The target is a bacterial YecR-like lipoprotein: MRFSRTFLGLFSVLLLAACATPTTMSATGGSKADGIVEMSYEYGEFQQPVIDPEQGMASAIQRCKAWDYKKAEPFDGGVATCIIPGGLGGCARMRQTISYQCIN

The starting binder is a nanobody (VHH): QVQLVESGGGLVQTGDSLRLSCAASGRTVSDYAMGWFRQAPGKERELVAAISASGRYTYYADFAKGRFTISRDNAKNMLYLRMSSLKPEDTAVYYCAATTGGPMGRREDYYDYWGQGTQVTVSS

Folding the sequences together gives this model.
């Protein structure tokens, strides 16, 4: 029954995806002087946020264009910050922030 | 035009720390994003760390995270790289770079000005 154990492992991943929560990124900060836009989303401890990377990129580009740049490029993979602590050393609410470099 | 001159390289032992400096001249670089790149023999030049014009935002290559710190002093027109826990794999020529276009990026084609480099050699 090796097939069944492998399927159970994949089924566990699918169960996490079934708890998925569509989440919209929004501009939460940045620096016009540095040409950087910060885009963030939040999620709870038992949520798996599902973001559209193209939505985040499009929003970042629009803010870069307001500063007379033409494009944006993600700067890193993002920074996770706990904004509401949970029990047992966990985090009740996380904020993920992705920084975008405005470019021409 | 901007001239960049690196200093502080040398021969050190595994586990040592070293601080590289980059002096900018000819023009104030306070509006320029800056970075450190390195090139080991037979390898392509790679980003080590980058810093935004204000110094508020920094980026580190994976190998540099937790060991290297980029910083700048805009009043002195200086860029710095503090390297700690050095390894033989860190042996390379280290280059200071700056860009007129403002973007702090990982690619060397974003950078318009380059120094001549300073050699760092880490012995086992």
């Amino acid at each position: 029954m090796r097939f069944s154990r492998t399927f159970l492992g994949l089924f566990s991943v699918l169960l996490l995806a079934a708890c998925a929560t569509p989440t919209t990124m929004s501009a939460t900060g940045g620096s016009k002087a540095d040409g950087i836009v910060e885009m963030s989303y939040e999620y709870g401890e038992f949520q798996q946020p599902v973001i559209d990377p193209e939505q985040g990129m499009a929003s970042a580009i629009q803010r870069c264009k307001a500063w007379d740049y033409k494009k944006a490029e993600p700067f890193d993979g993002g920074v996770a910050t706990c904004i509401i602590p949970g029990g047992l050393g966990g985090c009740a609410r996380m904020r993920q922030t992705i920084s975008y470099q405005c470019i021409n | 035009q901007v001239q960049l001159v690196e200093s502080g390289g040398g021969l050190v032992q595994t586990g040592d720390s070293l601080r590289l400096s980059c002096a900018a001249s000819g023009r104030t670089v306070s509006d320029y994003a800056m970075g450190w790149f390195r090139q080991a023999p037979g390898k392509e030049r790679e980003l080590v760390a980058a810093i935004s014009a204000s110094g508020r935002y920094t980026y580190y290559a994976d190998f540099a995270k937790g060991r290297f710190t980029i910083s700048r002093d805009n009043a002195k027109n200086m860029l710095y790289l503090r390297m700690s826990s050095l390894k033989p794999e860190d042996t390379a020529v280290y280059y200071c770079a700056a860009t007129t276009g403002g973007p702090m990026g990982r690619r060397e084609d974003y950078y318009d000005y380059w120094g001549q480099g300073t050699q760092v050699t880490v012995s086992s």

Residues are numbered sequentially along each chain, not by an antibody scheme. The site includes the target's helical Asp34, strand residues Ile36, Glu38, Glu73, Gln101 and Ile103, and loop residue Phe75, which the binder approaches through CDR2 and CDR3. All structures and binding outcomes here are computed rather than measured.

## Round 1: S52D

The binder's Ser52, in CDR2, packs against and hydrogen-bonds to the target's Asp34. Incorporating S52D is predicted to reduce affinity sharply. No reliable pose emerges, probably because a hydrogen-bond donor gives way to a carboxylate that repels Asp34.

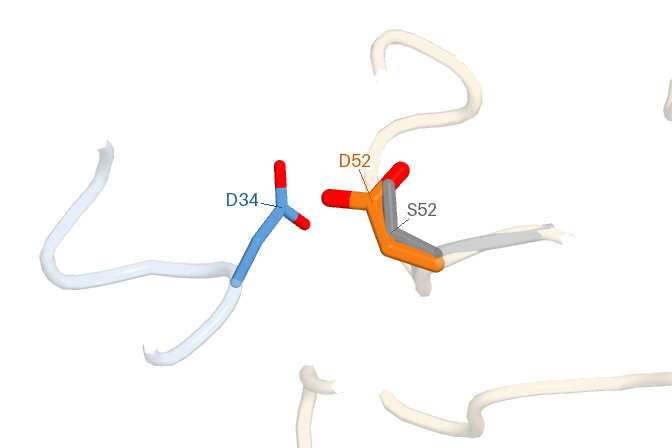
S52D beside the target's Asp34, laid onto the earlier pose, with the old side chain gray, the new one orange and target residues blue. Here and below, any dashes link polar atoms that lie close in one sampled model; the text goes by what most predictions agree on, which may be fewer bonds.

## Round 2: Y110H

In CDR3, Tyr110 lies against the target's Glu73 and hydrogen-bonds to it. For Y110H, the prediction is reduced binding. The pose is uncertain, but the smaller, more polar imidazole may cover this surface less well.

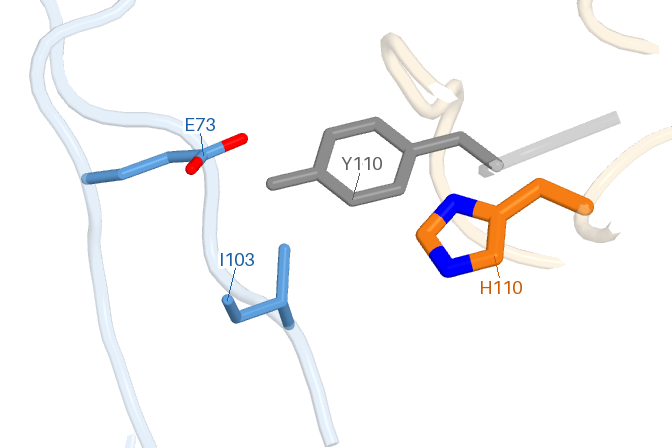
Y110H with the target's Glu73 and Ile103.

## Round 3: Y57W

Tyr57, in CDR2, packs against the target's Asp34, Ile36, Glu38 and Phe75, and hydrogen-bonds to Glu38. With Y57W, the binder is predicted to underperform the running best. It cannot be placed with confidence; the indole is plausibly too broad and lacks the hydroxyl suited to Glu38.

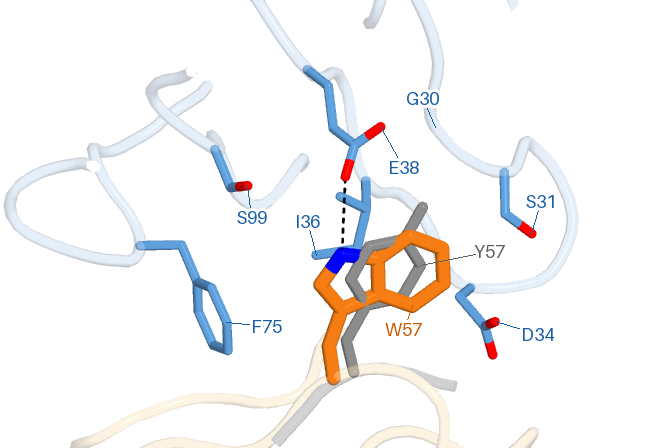
Y57W amid target residues including Asp34, Ile36, Glu38 and Phe75.

## Round 4: S54T and Y59S

In CDR2, Ser54 hydrogen-bonds to the target's Asp34 through both backbone and side chain, while Tyr59 rests on the target's Phe75. Following S54T and Y59S, the modelled complex is more stable, and both mutations are carried forward.

Thr54 keeps the hydrogen bonds and adds packing against Asp34, presumably through its methyl group. Ser59 only grazes Phe75, so a large ring appears unnecessary there. Neither mutation is tested alone, and the credit cannot be divided.

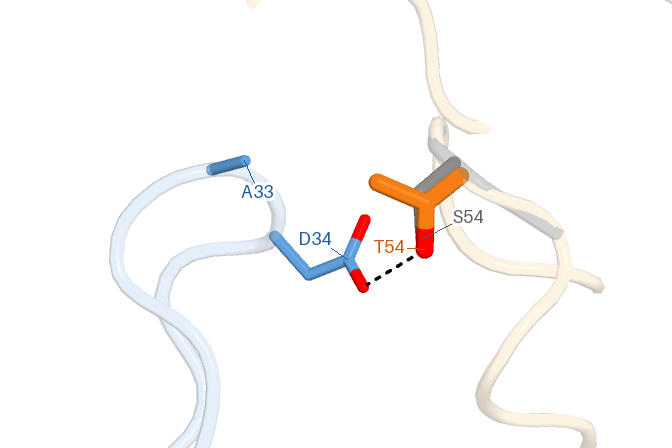
S54T with the target's Ala33 and Asp34.

## Round 5: Y57M

Y57M replaces the ring that spans the target's Asp34, Ile36, Glu38 and Phe75 with a flexible thioether chain. It is expected to lower affinity substantially. No dependable pose results, suggesting that hydrophobicity cannot substitute for a flat ring bearing a donor.

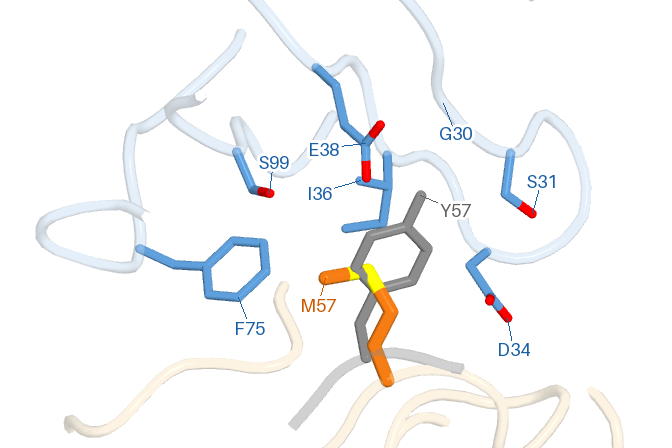
Y57M with the surrounding target residues, including Ile36, Glu38 and Phe75.

## Round 6: Y57A

Y57A cuts the same tyrosine back to a methyl group. The computed result is much weaker binding. The pose is unresolved, but alanine presumably leaves the surface around the target's Ile36 uncovered and Glu38 without its partner.

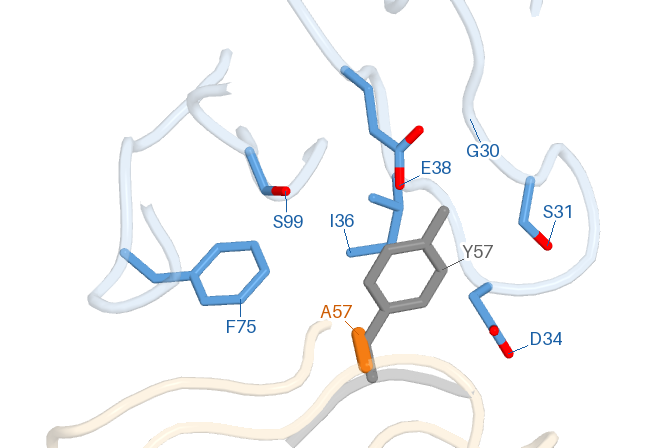
Y57A facing the target's Asp34, Ile36, Glu38 and Phe75.

## Round 7: Y57I

Y57I puts a branched aliphatic side chain where the tyrosine meets the target's Ile36 and Glu38. This binder is predicted to fall far short of the running best. It has no trustworthy pose, and isoleucine probably lacks both the reach and the polar tip of tyrosine.

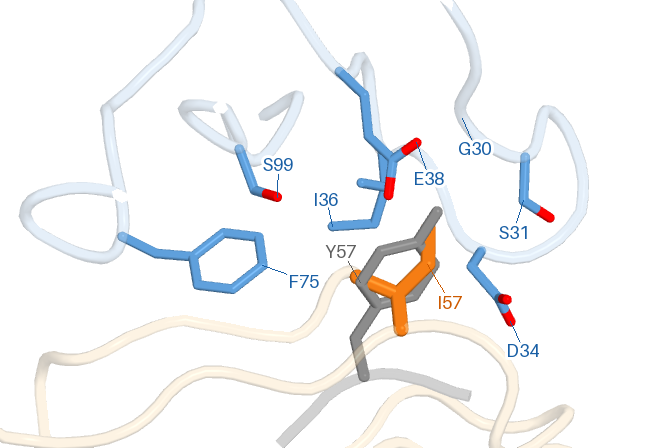
Y57I near the target's Asp34, Ile36, Glu38 and Phe75.

## Round 8: M104K

Met104, in CDR3, packs on the target's Phe75 and makes a backbone hydrogen bond to the target's Gln101. After M104K, the complex is predicted to be more stable, and this design becomes the running best.

Lys104 itself makes only marginal contact with those residues. The gains lie in CDR2, where Ala50 now packs on the target's Phe75, Arg56 forms a salt bridge with Glu38, and Tyr57 extends to Ser31. The lysine may let the binder settle differently, and its positive charge may suit this acidic site.

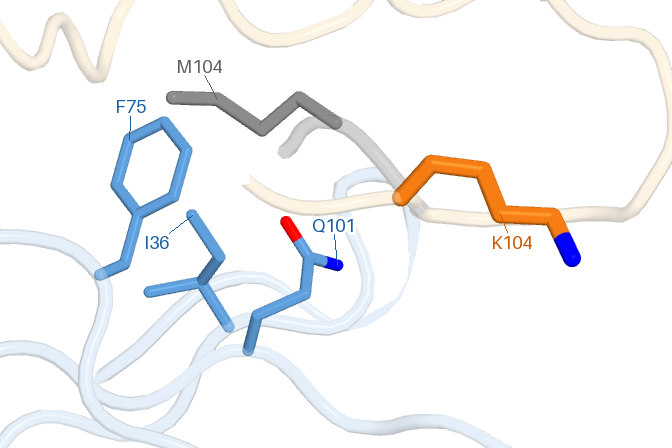
M104K with the target's Ile36, Phe75 and Gln101.

## Round 9: A53W

Ala53, in CDR2, hydrogen-bonds through its backbone to the target's Asp34. Introducing A53W is predicted to boost affinity, and the mutation is kept. Trp53 preserves that bond and packs on the target's Ala33, while the binder's Arg106 gains contact with Phase-adjacent Phe75. The indole likely covers nonpolar helix surface beyond the reach of alanine.

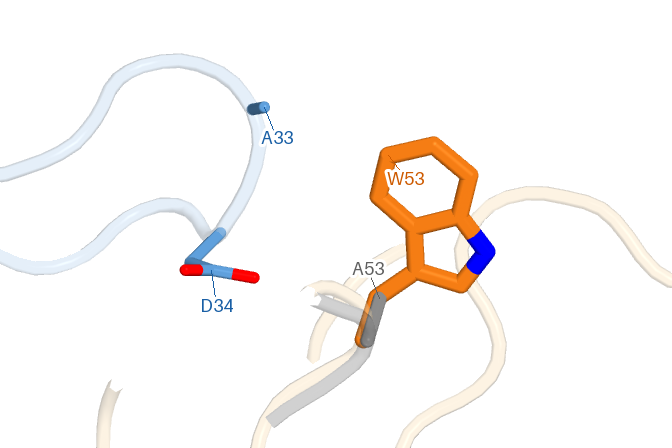
A53W beside the target's Ala33 and Asp34.

## Round 10: R107L

Arg107, in CDR3, just brushes the target's Glu73. For R107L, the prediction is a large loss of binding. No credible pose is found, and so light a contact does not explain the effect, although removing a positive charge near Glu73 may contribute.

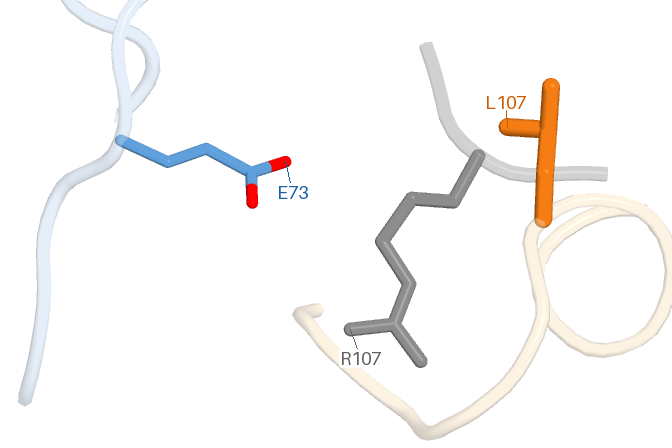
R107L near the target's Glu73, laid onto the earlier pose.

## Round 11: S52D

S52D recurs in the current background, where Ser52 still packs on and hydrogen-bonds to the target's Asp34. The variant is predicted to underperform the running best by a wide margin. The pose is again uncertain, consistent with a repulsion that the intervening mutations do not offset.

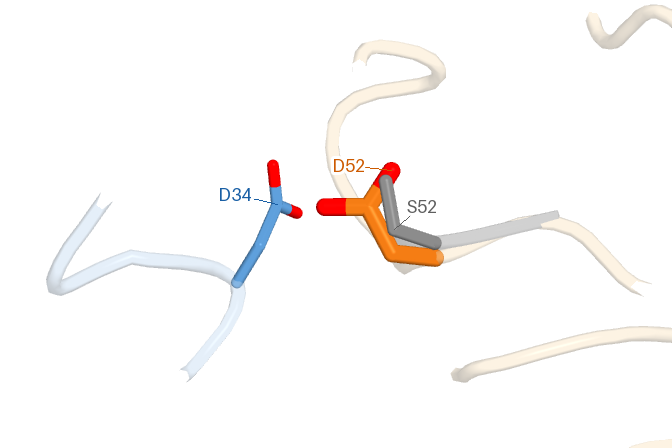
S52D and the target's Asp34, with the variant laid onto the earlier pose.

## Round 12: G105D

Gly105, in CDR3, lightly contacts the target's Glu73, Phe75 and Gln101. Following G105D, the modelled complex is far less stable.

Asp105 forms a salt bridge with the target's Lys71, but the binder's Arg56 and Tyr57 lose their contacts with the target's Gly30, and Pro103 leaves Asp34. An acidic side chain near Glu73 may displace the binder, costing more than the new ion pair returns.

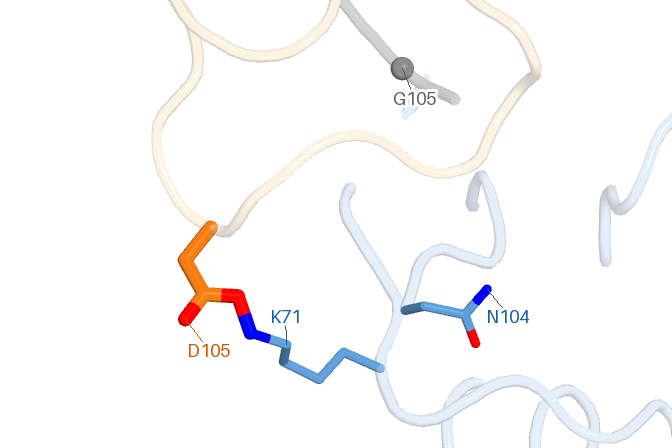
G105D with the target's Lys71 and Asn104, the old binder laid onto the new pose.

## Round 13: S59T, G105D and Y110E

This round combines S59T, G105D and Y110E. Ser59 by now packs on the target's Phe75 and hydrogen-bonds to its backbone, Gly105 skims Glu73, Phe75 and Gln101, and Tyr110 packs on and bonds to Glu73. Together the mutations are expected to reduce affinity greatly.

No convincing pose remains. G105D is already unfavorable alone, and Glu110 probably adds repulsion from Glu73, so little can be inferred about Thr59.

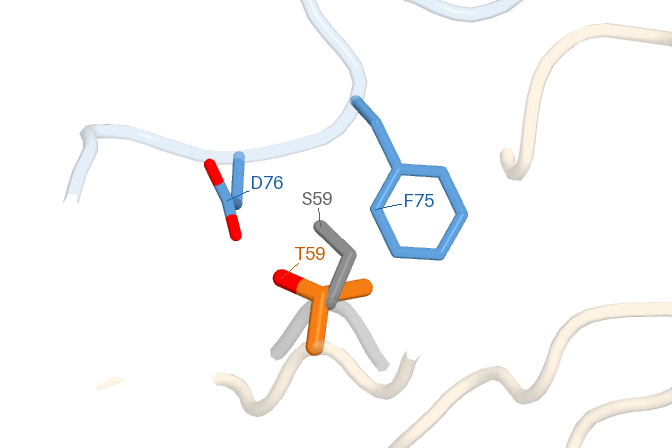
S59T with the target's Phe75 and Asp76.

## Round 14: T99S, P103R and R106L

T99S, P103R and R106L all fall in CDR3. Thr99 has no persistent target contact, Pro103 packs on the target's Asp34, Gly35 and Tyr69, and Arg106 packs on Phe75. The prediction is enhanced binding, and all three mutations enter the running best.

Neither Ser99 nor Arg103 holds a steady contact, while Leu106 stays on Phe75. The binder's Gly102 gains a backbone-to-backbone hydrogen bond with the target's Asn104, and the binder's Lys104 packs on Gln101. Leucine may suit the phenyl ring, and losing proline may free the loop to adjust, but no contribution is isolated.

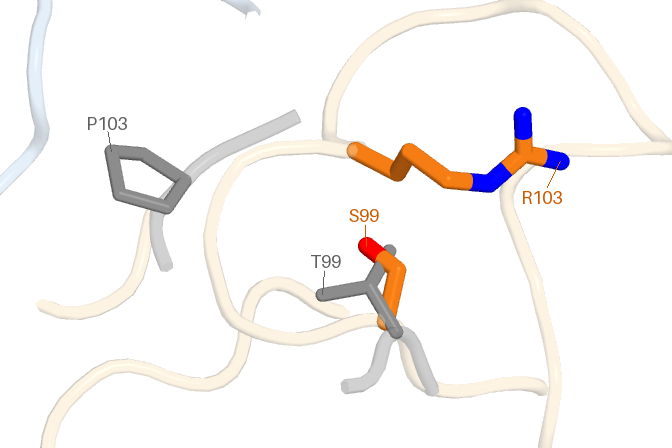
P103R and T99S, with the old binder laid onto the new pose and no target residue close enough to draw.

## Round 15: Y110F

Y110F removes the hydroxyl from the tyrosine that packs on and hydrogen-bonds to the target's Glu73. The binder is predicted to perform much like the running best, which keeps Tyr110. Phe110 packs on the target's Ile103 instead, and the binder's Arg107 forms a salt bridge with Glu73. These contacts apparently compensate for the lost hydrogen bond.

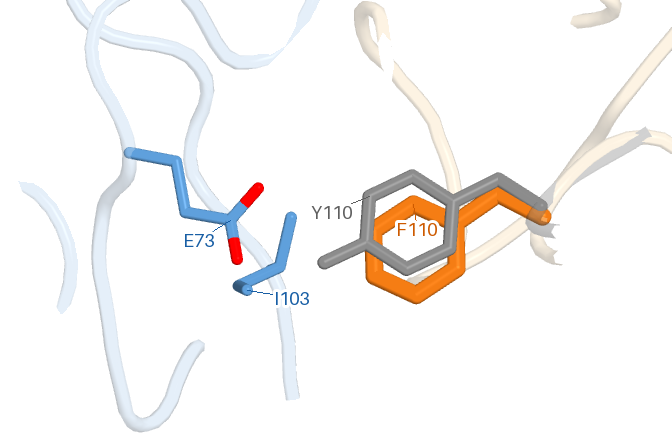
Y110F with the target's Glu73 and Ile103.

## Round 16: Y110T

Y110T keeps a hydroxyl but removes the ring that lies against the target's Glu73. After this mutation, the computed complex is less stable. Thr110 makes no lasting target contact and is probably too short. Alongside histidine and phenylalanine, this suggests that a benzene ring matters more here than a hydrogen-bond donor.

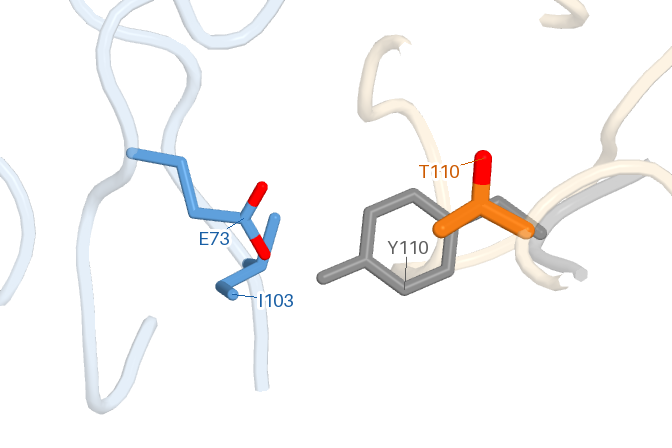
Y110T facing the target's Glu73 and Ile103.

## Round 17: D31Y and Y57V

The binder's Asp31, in CDR1, sits at the fringe of the target's Ala33. Tyr57 packs on the target's Ser31, Asp34, Ile36, Glu38 and Phe75 and hydrogen-bonds to Glu38. Incorporating D31Y and Y57V is predicted to reduce affinity severely. No reliable pose emerges; the earlier replacements of Tyr57 make valine the likelier cause, though the two effects are not separated.

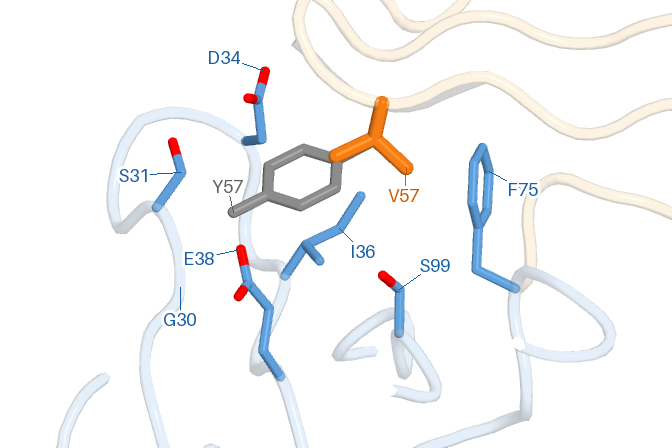
Y57V laid onto the earlier pose, among target residues including Ser31, Asp34, Ile36, Glu38 and Phe75.

## What the target wants from a binder

The best design overall comes from round 14 and carries A53W, S54T, Y59S, T99S, P103R, M104K and R106L. It is predicted to bind far better than the start, with a confidently modelled interface.

Its sequence is: QVQLVESGGGLVQTGDSLRLSCAASGRTVSDYAMGWFRQAPGKERELVAAISWTGRYTSYADFAKGRFTISRDNAKNMLYLRMSSLKPEDTAVYYCAASTGGRKGLREDYYDYWGQGTQVTVSS

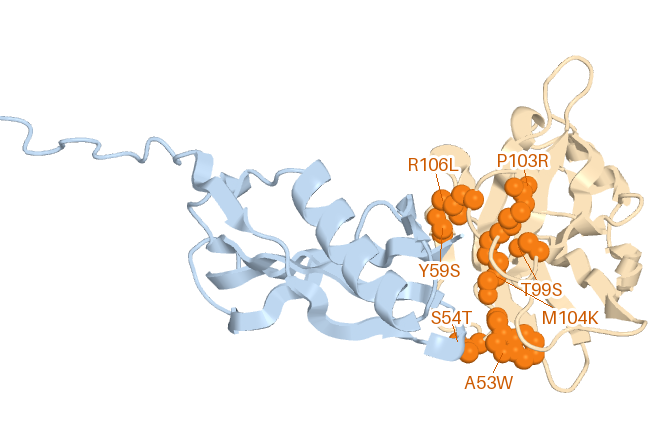
The whole final complex, with the target pale blue, the binder pale orange and the side chains that differ from the start as orange spheres.

The predictions favor a CDR2 that surrounds the target's Asp34 with small hydroxyl donors, Ser52 and Thr54, and covers Ala33 with the large aromatic Trp53. They favor tyrosine at binder position 57, where it combines broad packing with a hydrogen bond to Glu38, supported by a salt bridge from Arg56. The target's Phe75 is accommodated by compact Ala50 and Ser59 and aliphatic Leu106. In CDR3, the predictions favor lysine over methionine at 104, glycine at 105, arginine at 107, and tyrosine or phenylalanine at 110.

They disfavor acidic side chains near the target's Asp34 or Glu73, every tested replacement of Tyr57, leucine in place of Arg107, and smaller polar residues at binder position 110.